# A nanobody against a helix-hairpin-helix domain protein

The site on this helix-hairpin-helix domain-containing protein from Gammaproteobacteria poses a mixed chemical problem. It is built mostly from β-strands, where tyrosines and aliphatic side chains lie alongside glutamates, lysine and arginine. A nanobody has to cover the nonpolar patches while finding partners for the polar groups it shields from water.

Target sequence: MNQSLHSELFRVTSIPYSSSSYVIFSGIPLNDETSQIKDGKYYVTIKARPDTLPAQPSQGQQWTVHGKPLIERVEIGDVVMQQHTYESPEHVICTLPETGEQLIQFIAKEPDFKGIGLGKARALWQLLGEQFHATLRTDTPESRERLKGILSDVSIDALFNGYAKYKNLNHCNWMAECRIPSPIQQRILKFHGESSVDAIKANPYLLVGFGMGFEDVDALSQTKFEVELKDPTRLSPRCQNSCRLI

Starting nanobody: QVQLQESGGGLVQAGGSLRLSCAASGRTVSSADFGWFRQAPGKEREFVATVTGSGRSTVYADFVKGRFTLSRDNAKNMVYLQMNSLKPEDTAVYYCGAFVNALRLGALGAAIYWGQGTQVTVSS

The two are predicted to dock like this:
Amino acid sequence: MNQSLHSELFRVTSIPYSSSSYVIFSGIPLNDETSQIKDGKYYVTIKARPDTLPAQPSQGQQWTVHGKPLIERVEIGDVVMQQHTYESPEHVICTLPETGEQLIQFIAKEPDFKGIGLGKARALWQLLGEQFHATLRTDTPESRERLKGILSDVSIDALFNGYAKYKNLNHCNWMAECRIPSPIQQRILKFHGESSVDAIKANPYLLVGFGMGFEDVDALSQTKFEVELKDPTRLSPRCQNSCRLI
Amino acid sequence: QVQLQESGGGLVQAGGSLRLSCAASGRTVSSADFGWFRQAPGKEREFVATVTGSGRSTVYADFVKGRFTLSRDNAKNMVYLQMNSLKPEDTAVYYCGAFVNALRLGALGAAIYWGQGTQVTVSS
């Protein structure tokens, strides 16, 4: 094997193929610290079954992929670039900006948030702060009432409807922190829905039934739920919530 | 611009074999990824197999189950799909697709170019 393990953040720029059974999408690599476009000589391509992905790919989304890419030289007109291709990657994450100017730009530029430009996006950040995603995940009369001072009813509808494509992302991200492979995440979500995280916490060995290897599940169970077995004179707890993979 | 022409389709009995060919011409075809796709009447076009520009990586849809083999001849700009152990449910129009990337306004864009398709009919 001549491939090395990579971890790559990219912005989706192209979806040349998308069907119910397969998707191919590509993006421009981003700097991990600034989320700005690298002046790079490569791009990232994912080829996968859509039922293994945490979200339907769409232009403008930010994704992280972990795995061993096939790296190839590609000529595009007079320009030579590299393509980093991940085929059926088991560890993918669709991440959204959490705070500040990056969140404001995300809100303003998301095509499904119709009627919400930069000014309204900034007002949403000022109103909701770090609670933006949590507020939008839960479409309630209370959540909508909080927005009426800033947005019209039409724009509130567009915001919640546009955000619906990210509804499971919180659960997917939690499972990714536990190193649960993305295909297994989707199987669990299909079966347990909103209860998926609670079901895993109650009995992590259910993951064996969804295709995760017993040894991997056993290691996860001991790491996440082994606080009682920890000897005070040995390794300090790795802060099980903060010592997760990724 | 890229042009693709499929050939090799036809009528075959279940259990039989066919070899589809895709001749590619145009700019940047030597570095393009290629794929085979199929569309049965009333259904969406579905993925069958794809190969990278170098030919070093090939991915198949699950329903293939080792029955089909995709290969590529970069010197001739040809892509092949060897289909063995054909079943009636393999009946479809088979399309060759080329994934060509281009820089547009400083951002990478991609397009897929389709051939005209070749009919494969598998009778029982």
């Amino acid at each position: 094997m001549n491939q090395s393990l990579h971890s790559e953040l990219f912005r989706v720029t192209s979806i040349p193929y998308s069907s119910s059974s397969y998707v191919i999408f590509s993006g421009i690599p981003l700097n991990d610290e600034t989320s700005q476009i690298k002046d790079g000589k490569y791009y990232v391509t994912i080829k996968a079954r859509p039922d293994t992905l945490p979200a339907q790919p769409s232009q403008g989304q930010q994704w992280t992929v972990h795995g061993k890419p096939l790296i190839e030289r590609v000529e595009i007109g007079d320009v030579v670039m590299q393509q980093h291709t991940y085929e059926s990657p088991e560890h993918v994450i669709c991440t959204l900006p959490e705070t500040g100017e990056q969140l404001i730009q995300f809100i303003a530029k998301e095509p499904d948030f119709k009627g919400i430009g930069l000014g309204k996006a900034r007002a949403l950040w000022q109103l909701l702060g770090e609670q933006f995603h949590a507020t939008l995940r839960t479409d309630t009369p209370e959540s909508r009432e909080r927005l009426k001072g800033i947005l019209s009813d039409v724009s509130i509808d567009a915001l919640f409807n546009g955000y619906a494509k990210y509804k499971n992302l919180n659960h997917c991200n939690w499972m990714a922190e536990c190193r649960i492979p993305s295909p297994i995440q989707q199987r669990i979500l299909k079966f347990h829905g909103e209860s998926s995280v609670d079901a895993i916490k109650a009995n992590p060995y259910l993951l064996v039934g969804f295709g995760m290897g017993f040894e991997d599940v056993d290691a996860l169970s001991q790491t996440k739920f082994e606080v009682e077995l920890k000897d005070p004179t040995r390794l300090s707890p790795r802060c099980q919530n903060s010592c997760r993979l990724i | 611009q890229v042009q693709l022409q499929e050939s090799g389709g036809g009528l075959v009995q279940a259990g039989g074999s066919l070899r589809l060919s895709c001749a590619a011409s145009g700019r940047t075809v030597s570095s393009a990824d290629f794929g085979w796709f199929r569309q049965a009447p009333g259904k969406e076009r579905e993925f069958v197999a794809t190969v990278t520009g170098s030919g070093r990586s090939t991915v198949y849809a699950d329903f293939v189950k080792g029955r089909f083999t995709l290969s590529r001849d970069n010197a001739k700009n040809m892509v092949y799909l060897q289909m063995n152990s054909l079943k009636p449910e393999d009946t479809a129009v088979y399309y060759c697709g080329a994934f060509v990337n281009a820089l547009r306004l400083g951002a990478l864009g991609a397009a897929i170019y389709w051939g005209q398709g070749t009919q494969v009919t598998v009778s029982s």

Each change in binding reflects how a structure prediction model rates the variant's interface, so structures and outcomes alike are computed, not measured. Numbering is sequential along each chain and follows no antibody scheme. Mutations are always in the nanobody, and each round is compared with the current lead, initially the starting design.

## The CDR loops along the target's strands

Round 1 combines S31K/G55S/S57Y and is predicted to be damaging. In the starting design, S31 in CDR1 hydrogen bonds to the backbone of target E75. In CDR2, G55 grazes target E72 and S57 hydrogen bonds to target E87. The variant cannot be placed reliably, and no single mutation can be blamed.

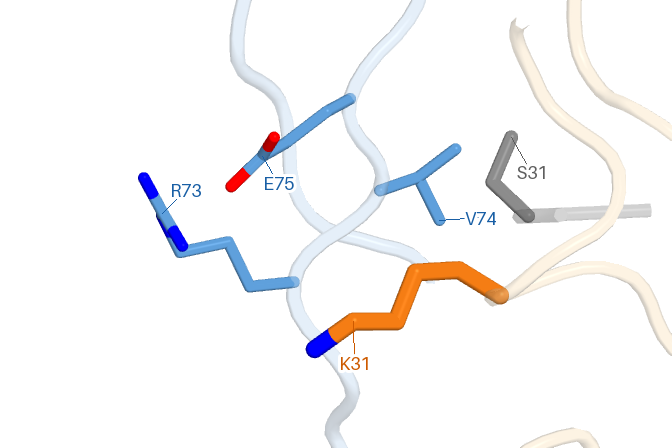
S31K beside target R73, V74 and E75, with the old side chain gray, the new one orange and target residues blue. In every panel, a dashed line is a polar contact in that particular model; the text goes by what most predictions agree on, which may be fewer bonds.

In round 2, S54N is also predicted to be damaging. S54 in CDR2 rests against target E72 and hydrogen bonds to it through both backbone and side chain. With asparagine the pose becomes uncertain, perhaps because the longer amide cannot reproduce the hydroxyl's close geometry.

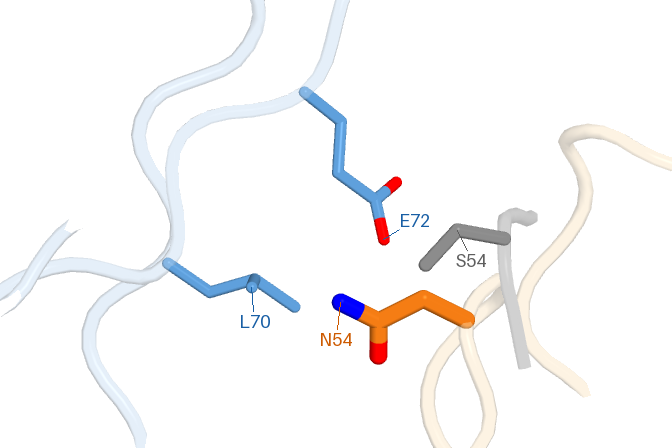
S54N with target L70 and E72.

For R56L/L108I/I112N, round 3 returns a damaging prediction. R56 in CDR2 lies against target L70. In CDR3, L108 meets target I28 and Y43 while its backbone bonds to target T13, and I112 covers target P16. No dependable pose emerges. Altered branching at 108 or polarity at 112 could disturb nonpolar packing, but neither is tested alone.

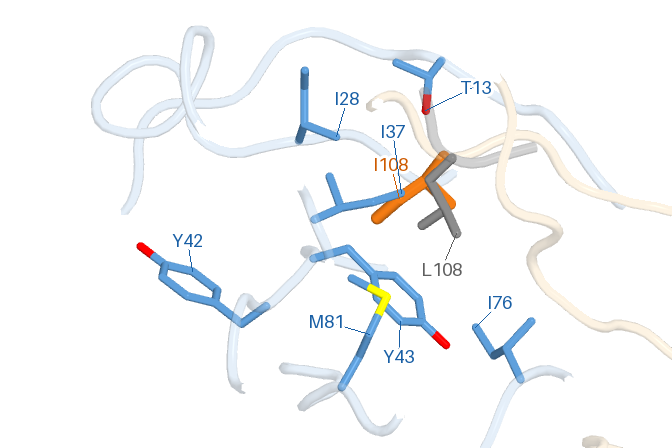
L108I among target T13, I28, Y43 and M81.

## CDR3 around target P16

Round 4 brings A102I/A110P/I112M, predicted to be strongly advantageous. P110 keeps alanine's backbone hydrogen bond to target S14 and its contact with P16, and also reaches target S26 and Y43. M112 covers P16 as isoleucine did, while I102 has no consistent partner where alanine brushed target I76. Elsewhere, S54 loses its packing against target E72, as does F99 against target Y17.

Proline may fill space and stiffen the loop, though the credit belongs to the set. All three mutations enter the current lead.

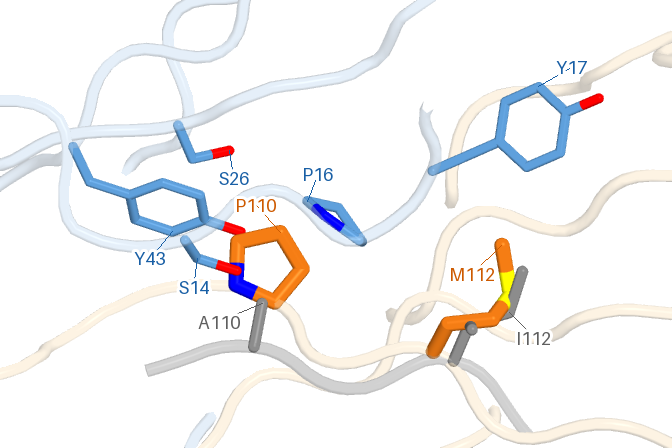
A110P/I112M with target S14, P16, Y17, S26 and Y43.

## CDR1 and CDR2 facing target E72 and K47

S54R, in round 5, is predicted to be damaging. Arginine might seem a natural partner for target E72, yet it only skims E72 and R73, and serine's hydrogen bonds disappear. The nanobody's T52 also loses its hold on E72, although R56 gains contact with target M1. Together with S54N, this suggests that fit matters more here than opposite charge.

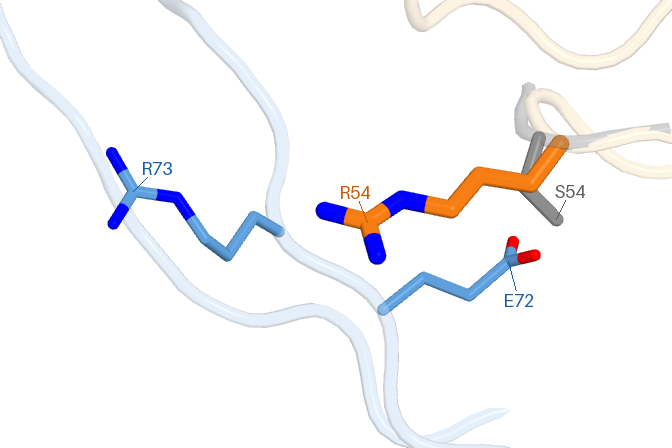
S54R with target E72 and R73.

Round 6 tests S31K alone, and the prediction is severely damaging. In the current lead S31 sits against target V74, whereas the lysine variant finds no reliable placement. A long, charged side chain may be hard to accommodate so near the strand.

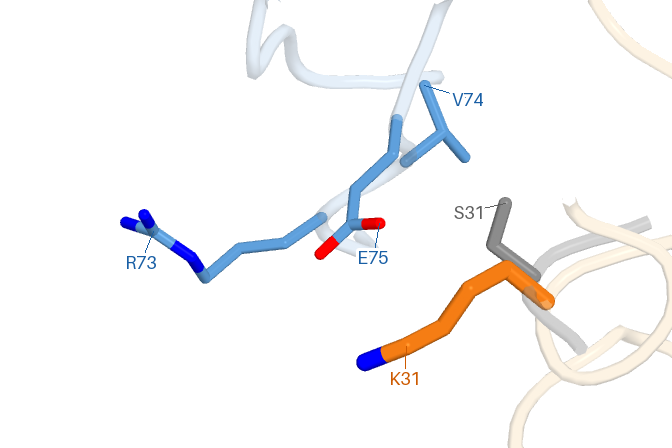
S31K with target R73, V74 and E75.

The CDR2 set T50Q/S57H/V59H of round 7 is predicted to be damaging. T50 only grazed target K47, while Q50 hydrogen bonds to target Y22, K47 and E87. H57 exchanges serine's bond to E87 for contact with target L70. H59 keeps valine's contact with E87, adds a hydrogen bond to it and reaches Y22. F99 gains target T45 and K47, while framework F47 loses packing against target Y17. These richer contacts do not readily explain the decline.

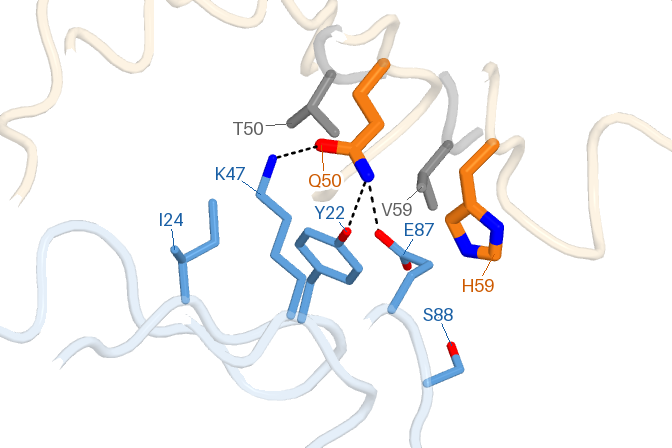
V59H and T50Q with target Y22, I24, K47 and E87.

Round 8 repeats S54N on the current lead, where it is predicted to be highly damaging. Serine's hydrogen bonds to target E72 again give way to an unresolved pose. Seeing this in two backgrounds supports a need for a small side chain.

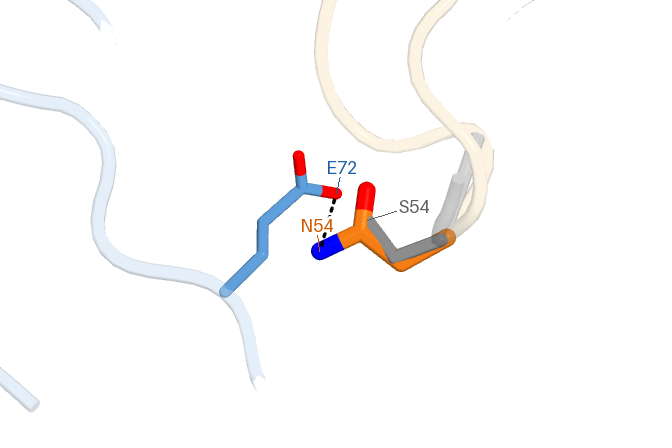
S54N with target E72.

In round 9, T50N/R56Y/S57N is predicted to be very damaging. T50 lightly touches target K47, R56 skirts target L70, I71 and E72, and S57 bonds to target E87. The variant has no trustworthy pose. Every change so far that replaces S57 has come with other mutations, so its own role remains uncertain.

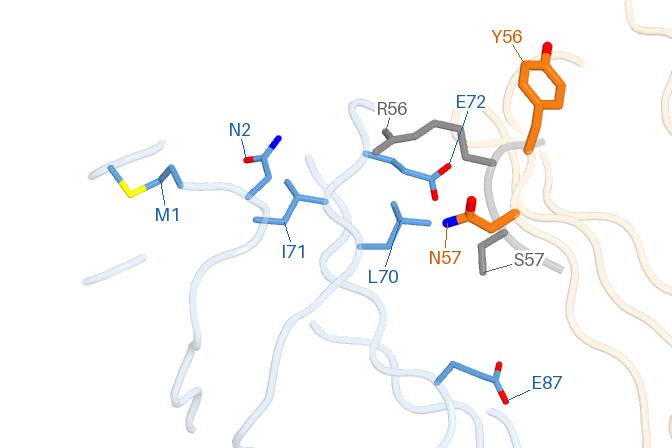
R56Y and S57N with target M1, L70, I71, E72 and E87.

## Target Y43 and the CDR2 contacts

N101S, the CDR3 mutation of round 10, is predicted to be advantageous. Like asparagine, serine hydrogen bonds to target Y43 and nestles against Y43 and I76. The unchanged contacts leave the gain unexplained, though a smaller residue may fit more easily. S101 joins the current lead.

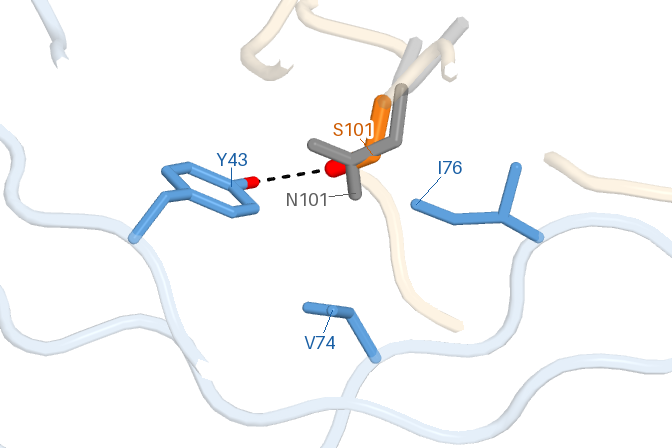
N101S with target Y43, V74 and I76.

Round 11 introduces T52E/G53E/S57R, with a severely damaging prediction. T52 and the backbone of G53 both hydrogen bond to target E72, and S57 bonds to target E87. The variant cannot be positioned with confidence. Placing glutamates beside E72 plausibly causes repulsion, although the arginine may contribute too.

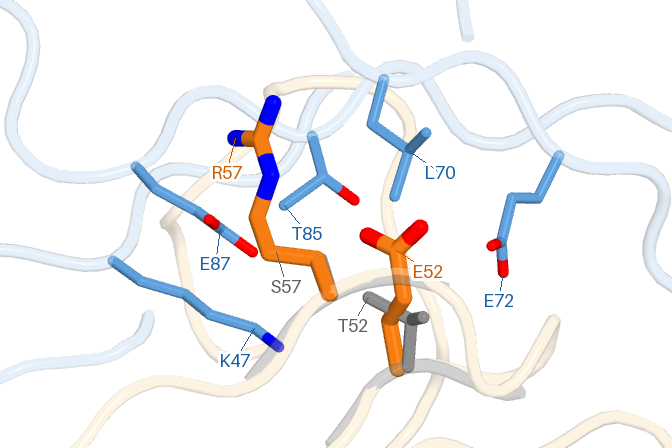
T52E and S57R, with the variant laid onto the earlier design's pose, near target K47, L70, E72 and E87.

V59F is predicted to be damaging in round 12. Phenylalanine meets target Y22 and E87 just as valine does, but S57 loses its bond to E87 and T50 its packing against target K47. The larger ring seems to unsettle its neighbors without finding a new partner.

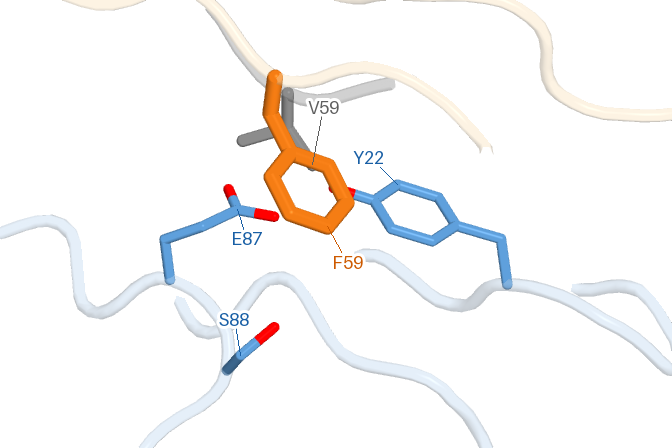
V59F with target Y22, E87 and S88.

Round 13 makes S101G, which is predicted to be tolerated, with essentially no change. Glycine gives up the hydrogen bond to target Y43 and retains only a glancing contact with I76, while D33 gains a bond to target Q83. The serine hydroxyl therefore looks dispensable, consistent with small size being what helps here. The current lead keeps S101.

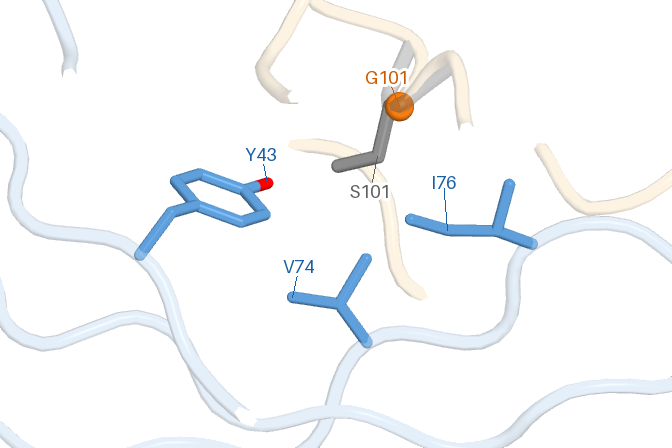
S101G with target Y43, V74 and I76.

## Target K47 and the CDR3 face

For D33A in round 14, the prediction is strongly damaging. D33 in CDR1 forms a salt bridge with target K47 but also lies near the like-charged target E72. Alanine removes both interactions and makes no lasting contact. T50 loses its hydrogen bond and packing with K47, and R56 its bond to the backbone of target I71, while S54 regains packing against E72. The salt bridge apparently outweighs any repulsion and may help position CDR2.

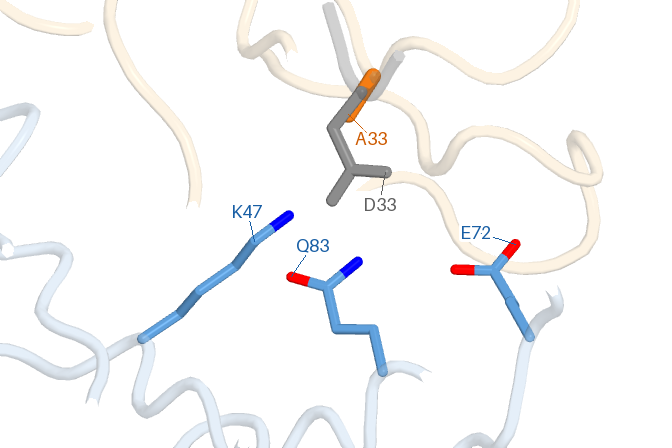
D33A with target K47, E72 and Q83.

Round 15, D33Y/T52H/P110H, is predicted to be highly damaging. Y33 lies against target K47 and T85 without a salt bridge, and H52 keeps a bond to target E72 while reaching L70. H110 bonds to target S26 and still meets Y43, but loses proline's contacts with S14 and P16. Despite some new contacts elsewhere, F47 lets go of target Y17 and S31 of the target E75 backbone. Losing the charge at 33 echoes D33A, but is not isolated here.

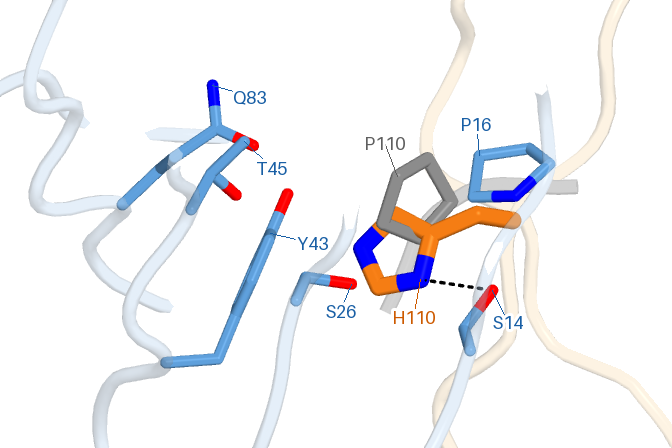
P110H with target S14, P16, S26 and Y43.

G109I, in round 16, is predicted to be damaging. Glycine lies lightly against target S14, S26 and Y43, whereas isoleucine holds no regular contact. L108 loses its backbone bond to target T13, P110 shifts from target P16 toward S14, and M112 loses target Y17. Glycine probably allows a loop shape that a branched residue resists.

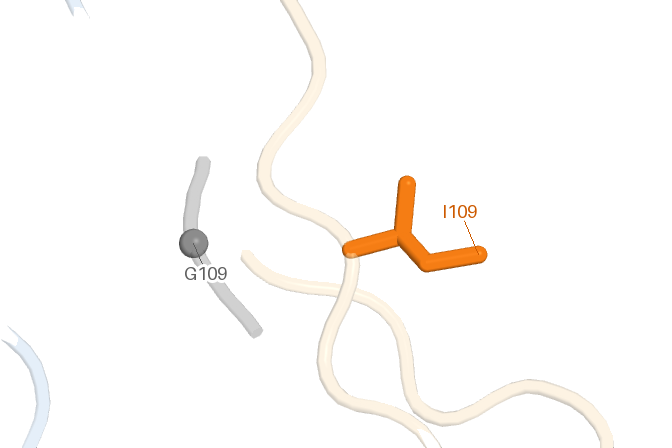
G109I, with the old binder laid onto the new pose and no target residue close enough to be drawn.

In round 17, T50L/S101T/L108H is predicted to be severely damaging. T50 hydrogen bonds to target K47, S101 to target Y43, and L108 sits among target I28, Y43 and M81. The variant's pose is unresolved. Losing a hydroxyl, adding a branch and putting a polar ring in a nonpolar patch are all possible causes.

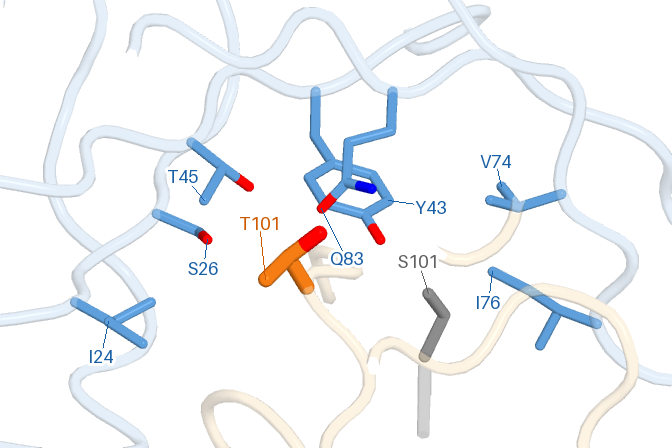
S101T, with the variant laid onto the earlier design's pose, near target S26, Y43, T45 and I76.

## What the target asks of a binder

The best design overall carries N101S/A102I/A110P/I112M. Its modelled interface is confident, and it is predicted to be strongly advantageous relative to the start.

Final nanobody: QVQLQESGGGLVQAGGSLRLSCAASGRTVSSADFGWFRQAPGKEREFVATVTGSGRSTVYADFVKGRFTLSRDNAKNMVYLQMNSLKPEDTAVYYCGAFVSILRLGALGPAMYWGQGTQVTVSS

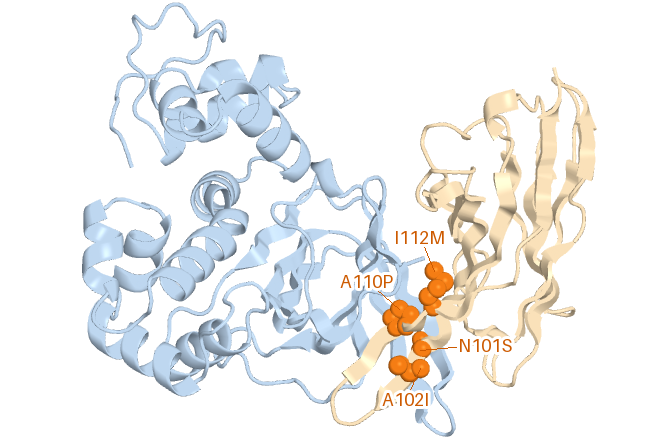
The whole final complex, with the target pale blue, the binder pale orange and side chains that differ from the start as orange spheres.

On the charged side, the predictions favor aspartate at nanobody position 33 facing target K47, serine at 54 within a compact T52–G53–S54 loop around target E72, and small residues at 31 and 59. In CDR3 they favor serine or glycine at 101, glycine at 109, and nonpolar L108, P110 and M112 over the patch running from target P16 and Y17 to I28 and Y43, although these last three are tested only in combinations. Framework F37, F47 and W114 also cover target Y17, but are never varied.

The predictions disfavor removing the charge at 33, enlarging 31, 54, 59 or 109, and probably placing acids beside target E72. Extra bulk or hydrogen bonds offer little expected benefit when they disturb contacts already in place.